User: The target is methylated-DNA--protein-cysteine methyltransferase from a Magnetococcales bacterium.

Target sequence: MPLLKTKSGEISYQVKAGALTRLTWGNEYAKNCEDVNVSLELKNYFAGTLKKFNSKVEPEGTIFQKKVWQALLDIPYGTLVTYKDIAKKVNSHPRAVGGAVGKNPIPIIIPCHRVVGSNGALTGFSGGNGLPTKEILIQHEQQNINKEK

Starting minibinder: MSELEKVLDKFDKEFDEIYKKDLKGASYEELLEAYSRLFKRYKKDYPELFKKVDKDELFDFLLFSFMEFVEEFLGIGISEIDFEYFYKILFA

A model of the two together, with the target as the first chain:
């Protein structure tokens, strides 16, 4: 089953044609076919040993949103950037970036939790329990940044 | 800073000023109406700028800007915003 219990909550994911399309907190996709490599990477991520996902993603969204999500994929594990940093990269406004980041259909793997406001504010995260879940993912990465397999 | 960024930053600041002056205690619907009215004025004042803007990008900007505002002042989260109605009232 594409369903995992994690310290951030129970998650399920959807794969179509070899690529992730959705990840959510809850069991919505639990009846789907499991992708063993995706499940292994998620388990290793929450174990603190995986720092980069090799699983392919194909999120559905607007051309603008996909441009933003592609920029998020370049944010290294355990680092934080601002909405302004992403906006400069995609030649846009920080608030438009905020809208796209908040609509990310594949959180964790597309690392929207690594984007914060200029003062460190945690805004715009809609996954799991919202901002508490964002904080769990940030702290998880910081606590494990030097951990080896 | 691009001309679009300067105009959108000015829009955000002006709405904050309107809220502080005239809209404290307003309902969600009253805030949304005022937000839409201000945005439509900006479209009139900068017609060539808004004609060229990516409509999806602009929508994400306006949605996030309004969501941050109502989250701060009303405690309303993004899941409580009717995106289809928000789009309609701003762009129709």
């Amino acid at each position: 089953m594409p369903l995992l219990k994690t310290k951030s909550g129970e998650i399920s994911y959807q794969v179509k044609a070899g690529a992730l399309t959705r990840l959510t907190w809850g069991n919505e996709y639990a009846k789907n076919c499991e992708d063993v490599n995706v499940s292994l990477e998620l388990k290793n991520y929450f174990a603190g040993t995986l720092k980069k996902f090799n699983s392919k993603v194909e999120p559905e969204g607007t051309i603008f949103q996909k441009k933003v999500w592609q920029a998020l994929l370049d944010i290294p594990y355990g680092t934080l950037v601002t909405y302004k940093d992403i906006a400069k990269k995609v030649n846009s406004h920080p608030r438009a970036v905020g809208g796209a980041v908040g609509k990310n259909p594949i959180p964790i793997i597309i690392p929207c939790h690594r984007v914060v406001g200029s003062n460190g504010a945690l805004t715009g995260f809609s996954g799991g329990n919202g901002l508490p879940t964002k904080e769990i993912l940030i702290q998880h990465e910081q606590q494990n940044i030097n951990k080896e397999k | 800073m691009s001309e679009l960024e300067k105009v959108l930053d000015k829009f955000d600041k002006e709405f904050d000023e309107i809220y502080k002056k005239d809209l404290k205690g307003a309902s969600y619907e009253e805030l949304l109406e005022a937000y839409s009215r201000l945005f439509k004025r900006y479209k009139k004042d900068y017609p060539e700028l808004f004609k060229k803007v990516d409509k999806d990008e602009l929508f994400d900007f306006l949605l996030f800007s309004f969501m941050e505002f109502v989250e701060e002042f009303l405690g309303i989260g993004i899941s409580e915003i009717d995106f289809e109605y928000f789009y309609k009232i701003l762009f129709a």

All structures and binding effects here are computed predictions, not measurements.

What happens with the binder swaps D60->A and I78->G?

Advisor: D60, on helix 4, hydrogen-bonds to target Q65, rests against A96 and G99, and forms a salt bridge with K103. The binder's loop residue I78 only grazes target S126. Predicted binding is weaker, so the starting design remains the baseline. The mutant has no reliable placement on the target. Losing the aspartate's polar contacts is a plausible cause, though glycine could also loosen the loop.

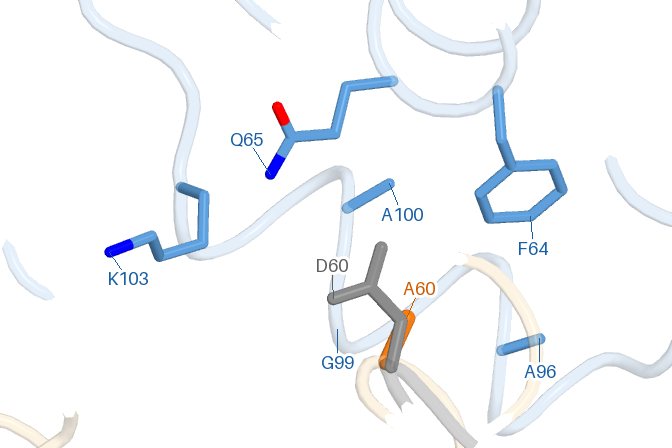
D60->A near target Q65, A96, G99 and K103, with the old side chain gray, the new one orange and target residues blue. In every panel, a dashed line is a polar contact in that particular model; only those that persist from model to model count as bonds in the text.

User: What about L4->K with F83->E?

Advisor: L4, on helix 1, has no lasting contact with the target, and F83, on helix 5, just brushes target K103. Predicted affinity increases, making this mutant the baseline. K4 hydrogen-bonds to the backbone of target N91, while E83 forms a salt bridge with target K103. Both swaps put a charged group beside a suitable polar partner, so either or both may help.

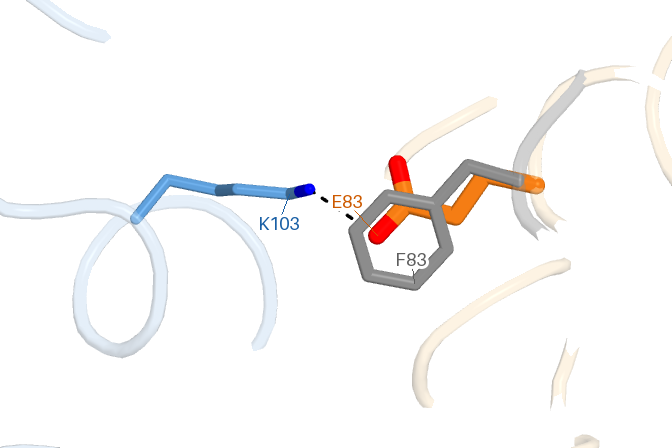
F83->E beside target K103.

User: How do S36->A and F61->M fare?

Advisor: S36, on helix 2, is outside the interface, whereas F61, on helix 4, lies against target H93, R95 and A96. Predicted binding is much weaker, and neither swap is kept. The mutant's position is too uncertain to assign contacts. A flexible methionine may be a poor substitute for a broad, rigid ring on this patch.

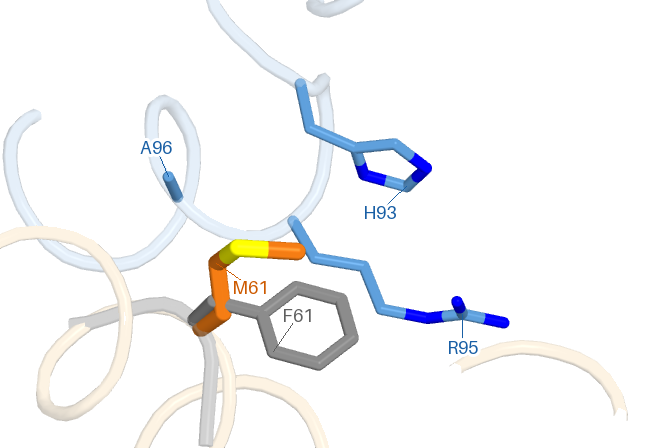
F61->M with target H93, R95 and A96.

User: And D12->H, E57->M and F61->H together?

Advisor: D12, on helix 1, forms a salt bridge with target R95. E57, on helix 4, leans on target F64 and hydrogen-bonds to S92, while binder F61 covers target H93, R95 and A96. Predicted affinity decreases sharply, so the baseline stays. No dependable binding arrangement emerges. The mutant removes two negative charges and makes the ring more polar, any of which could contribute.

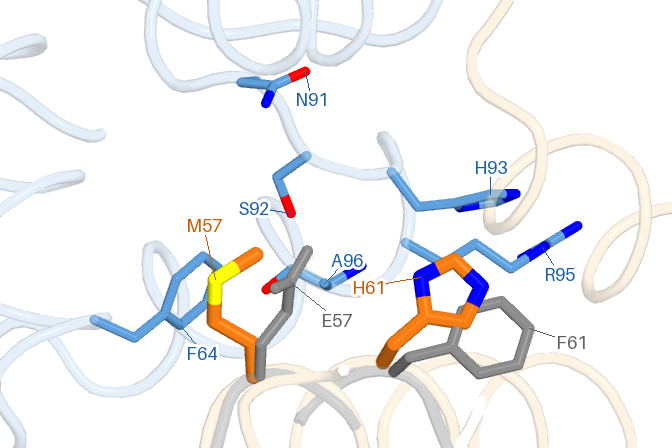
E57->M and F61->H, laid onto the baseline's pose, near target F64, S92, H93, R95 and A96.

User: What if F61->M comes with D16->Q?

Advisor: D16, on helix 1, makes no regular target contact, and F61 sits on target H93, R95 and A96. This mutant has far weaker predicted binding and is set aside. Its placement is unresolved. Methionine has now fared badly with different partners, which points toward the loss of the ring without isolating it.

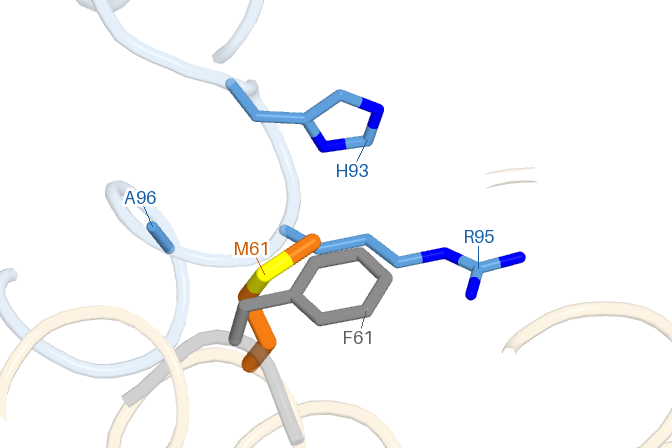
F61->M facing target H93, R95 and A96.

User: What do D56->R and E57->F do?

Advisor: D56, on helix 4, touches target T62, and its neighbor E57 meets target F64 and S92. There is a large decrease in predicted affinity, and the baseline holds. The new contacts cannot be read reliably. Phenylalanine cannot reproduce glutamate's hydrogen bond, and arginine may be unwelcome on a target face that already carries R95 and K103.

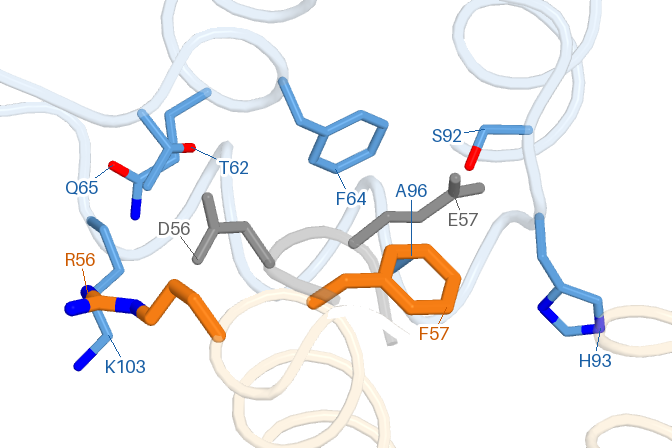
D56->R and E57->F near target T62, F64, S92 and K103.

User: How about S2->T with S65->I?

Advisor: S2, in the opening loop, has no consistent target partner. S65, on helix 4, lightly touches target R95. Predicted binding is weaker, so both swaps are dropped. T2 still has no partner, while I65 now rests against target R95. That added contact does not explain the decline.

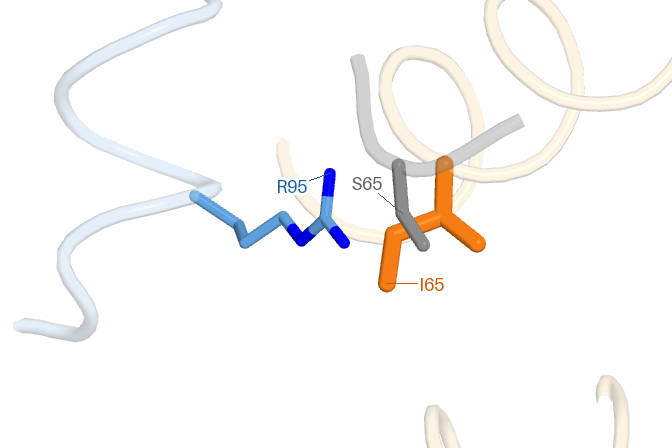
S65->I beside target R95.

User: And S65->I paired with D16->Q?

Advisor: S65 skims target R95, and D16 has no stable contact across the interface. Predicted affinity decreases greatly, leaving the baseline unchanged. I65 again lies against target R95, Q16 finds no regular partner, and binder E57 gains packing against target S92. These contacts offer no clear reason for the loss.

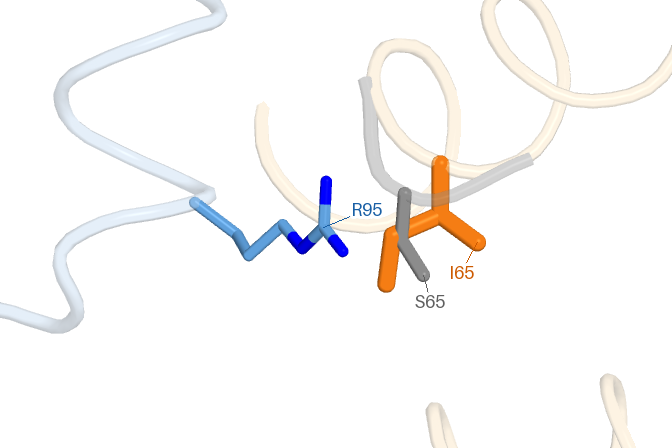
S65->I with target R95.

User: What comes of F15->I, D16->Q and M67->Q?

Advisor: F15 and D16 on helix 1, and M67 on helix 4, all lack lasting target contacts. Predicted binding is stronger, and all three swaps enter the baseline. The new residues do not engage the target consistently either. Replacing two sizable nonpolar side chains might adjust how the helices sit together, but that is conjecture, and no single swap can take the credit.

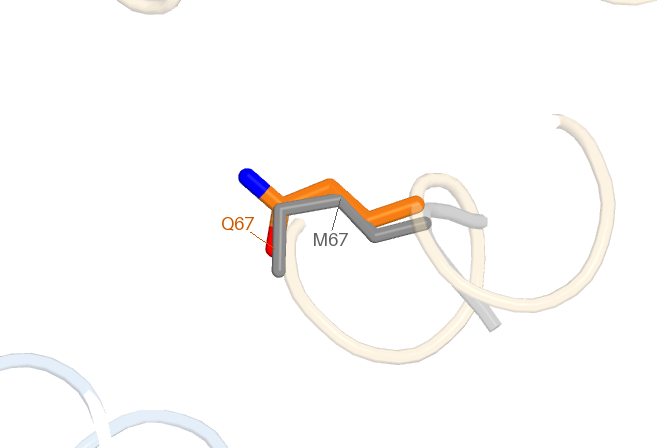
M67->Q, with no target residue close enough to be drawn.

User: On that baseline, what about P47->S and S65->I?

Advisor: P47, on helix 3, is off the interface, and S65 makes only glancing contact with target R95. Predicted affinity increases, so both swaps carry forward. S47 stays uninvolved, and I65 settles against target R95, whose hydrocarbon stretch can suit a nonpolar neighbor. Yet the same contact appears in both earlier S65->I mutants, which lose ground. The difference may come from P47->S, the changed baseline or the earlier partner swaps.

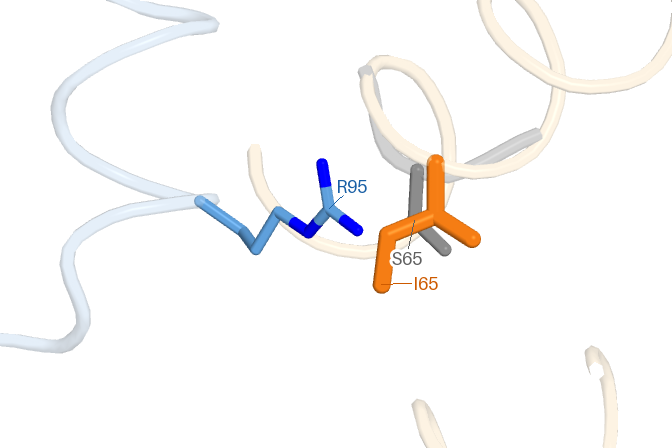
S65->I next to target R95.

User: What happens with L8->I, D12->S and E57->I?

Advisor: L8, on helix 1, rests on target H93, D12 pairs with target R95, and E57 contacts target F64 and S92. Predicted binding becomes much weaker, and the swaps are discarded. The mutant cannot be placed with any certainty. Serine cannot keep the salt bridge at position 12, nor isoleucine the side-chain hydrogen bond at 57, so lost polar contacts are a likely cause.

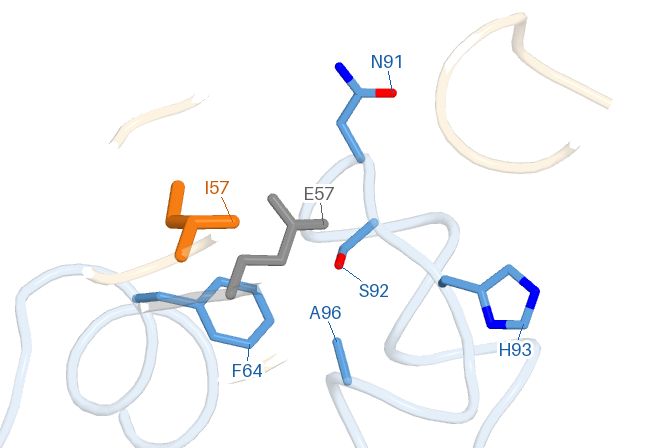
E57->I near target F64, S92 and H93.

User: How does L31->M with F61->M turn out?

Advisor: L31, on helix 2, has no regular target partner, while F61 lies across target H93, R95 and A96. Predicted affinity decreases steeply, and the baseline stands. M61 reaches those same residues, but binder L8 loses contact with target H93, and binder D60 with target F64. This suggests that the ring helps seat the surrounding interface in a way methionine does not, even when it touches the same neighbors.

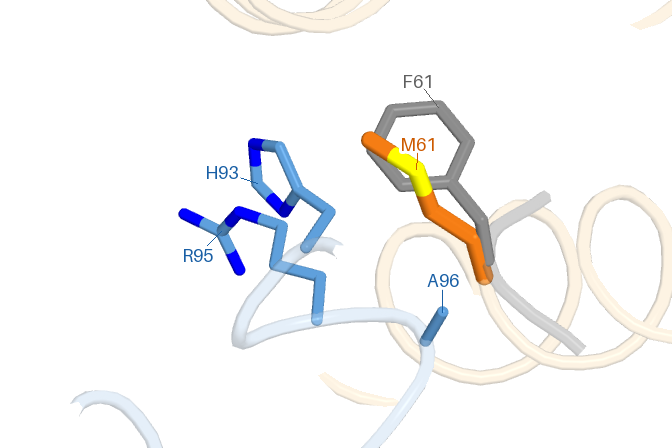
F61->M alongside target H93, R95 and A96.

User: What about Q16->L, E57->L and E83->I?

Advisor: In this baseline Q16 brushes target R95, E57 meets target F64 and S92, and E83 forms its salt bridge with target K103. Far weaker predicted binding keeps all three swaps out. There is no trustworthy bound arrangement to inspect. Exchanging both glutamates for hydrocarbon side chains probably costs the hydrogen bond to target S92 and the charge pairing with K103.

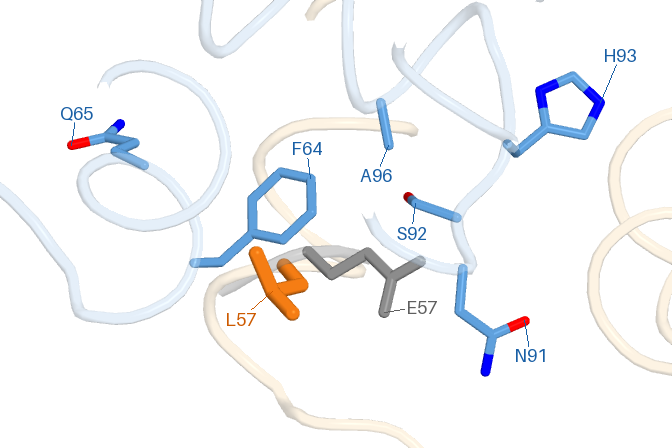
E57->L, laid onto the baseline's pose, near target F64, Q65, S92 and H93.

User: And K4->M with F64->Y on the binder?

Advisor: K4 hydrogen-bonds to the backbone of target N91. The binder's F64, on helix 4, lies against target R95, G98 and G99. Predicted affinity decreases markedly, so neither swap stays. M4 has no lasting target contact, while Y64 keeps the ring's neighbors and also reaches target G124. The lost hydrogen bond may matter, or tyrosine's hydroxyl may be costly to bury against this glycine-rich surface.

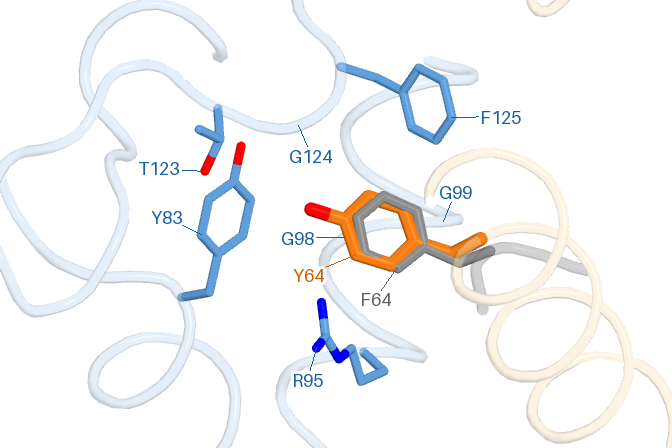
Binder F64->Y with target R95, G98, G99 and G124.

User: What do Q16->E and F61->I give?

Advisor: Q16 is at the edge of contact with target R95, and F61 covers target H93, R95 and A96. The result is much weaker predicted binding, and the baseline is retained. Where the mutant sits is unclear. Glutamate would seem compatible with a nearby arginine, so suspicion falls on isoleucine, which is nonpolar but branched and lacks the ring's flat face.

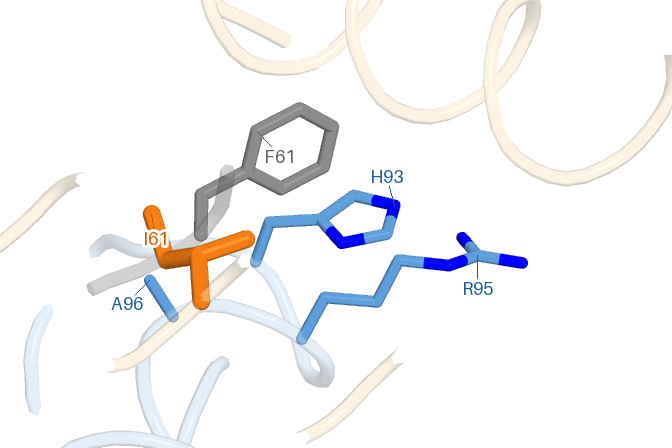
F61->I near target H93, R95 and A96.

User: How about D9->P and Q16->Y?

Advisor: D9, on helix 1, hydrogen-bonds to target H93, and Q16 grazes target R95. Predicted affinity decreases by a wide margin, and both swaps are left behind. The prediction gives no settled orientation. Proline removes the hydrogen-bonding side chain and may distort helix 1, although the bulky tyrosine could also interfere.

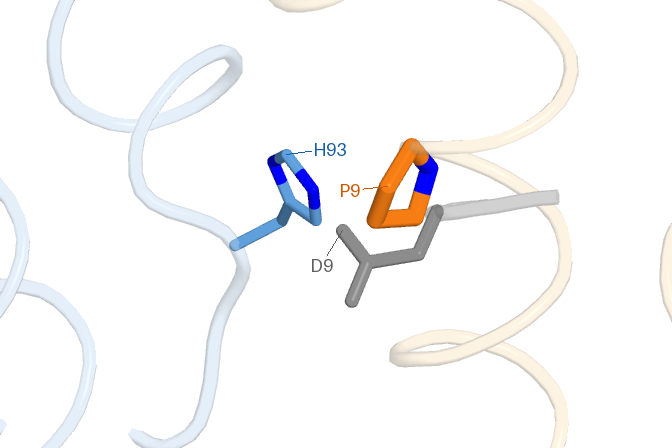
D9->P beside target H93.

User: What happens with K4->R and E57->K?

Advisor: K4 bonds to the backbone of target N91, while E57 rests on target F64 and hydrogen-bonds to S92. Predicted binding is far weaker, so the baseline is unchanged. The mutant's contacts are uncertain. Arginine preserves the charge at position 4, making position 57 the likelier problem, since lysine reverses the charge and cannot accept a hydrogen bond as glutamate does.

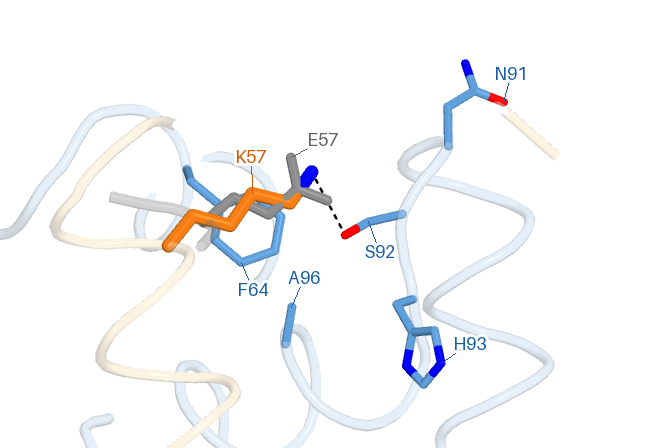
E57->K near target F64, N91, S92 and H93.

User: And L23->A with G77->P?

Advisor: L23 and G77 both lie in binder loops without lasting target contacts. Predicted affinity increases, and this mutant becomes the baseline. Neither A23 nor P77 picks up a regular partner, so the contacts do not explain the gain. Proline may stiffen its loop, or the smaller alanine may let nearby helices settle differently.

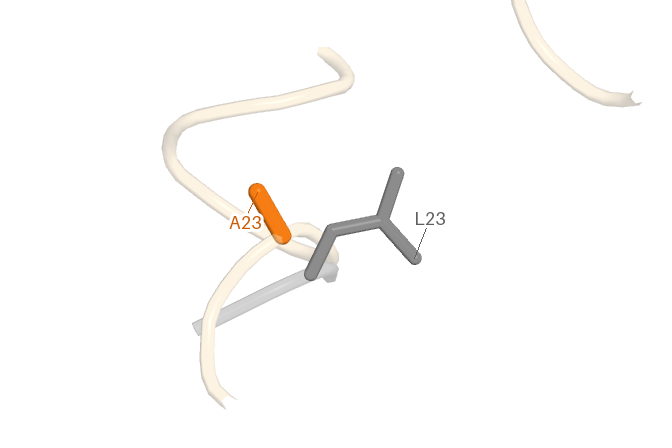
L23->A, with no target residue near enough to be drawn.

User: Which design is best overall, and what does this target want from a binder?

Advisor: The best is that latest baseline, with much stronger predicted binding than the start and a confidently modelled interface. It carries L4->K, F15->I, D16->Q, L23->A, P47->S, S65->I, M67->Q, G77->P and F83->E.

Final sequence: MSEKEKVLDKFDKEIQEIYKKDAKGASYEELLEAYSRLFKRYKKDYSELFKKVDKDELFDFLLFIFQEFVEEFLGIPISEIDEEYFYKILFA

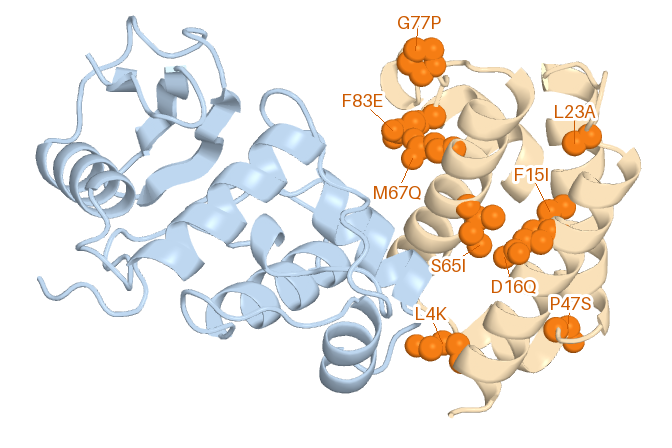
The whole final complex, with the target pale blue, the binder pale orange and side chains that differ from the start as orange spheres.

The predictions favor an aromatic center on binder helix 4, with F61 against target H93, R95 and A96, and binder F64 against target R95, G98 and G99, where the glycines leave room for a ring.

Around that center they favor acidic side chains. Binder D12 and E68 form salt bridges with target R95, as E83 does with target K103. Binder D9, E57 and D60 hydrogen-bond to target H93, S92 and Q65, respectively, and E57 and D60 also lie against target F64. At the rim, binder K4 bonds to the backbone of target N91, while binder E5, L8 and D56 touch target S92, H93 and T62, in that order. Binder I65 adds nonpolar contact with target R95, but its value appears to depend on the rest of the sequence.

Because the swaps come in groups, individual effects remain inferences. Still, the predictions argue against methionine, histidine or isoleucine at binder position 61, nonpolar or positive residues at 57, and removing the acids at 9, 12 or 60. Tyrosine at 64 is also suspect. They favor preserving the phenylalanines and their acidic surroundings, and seeking gains at the rim and in the supporting helices and loops.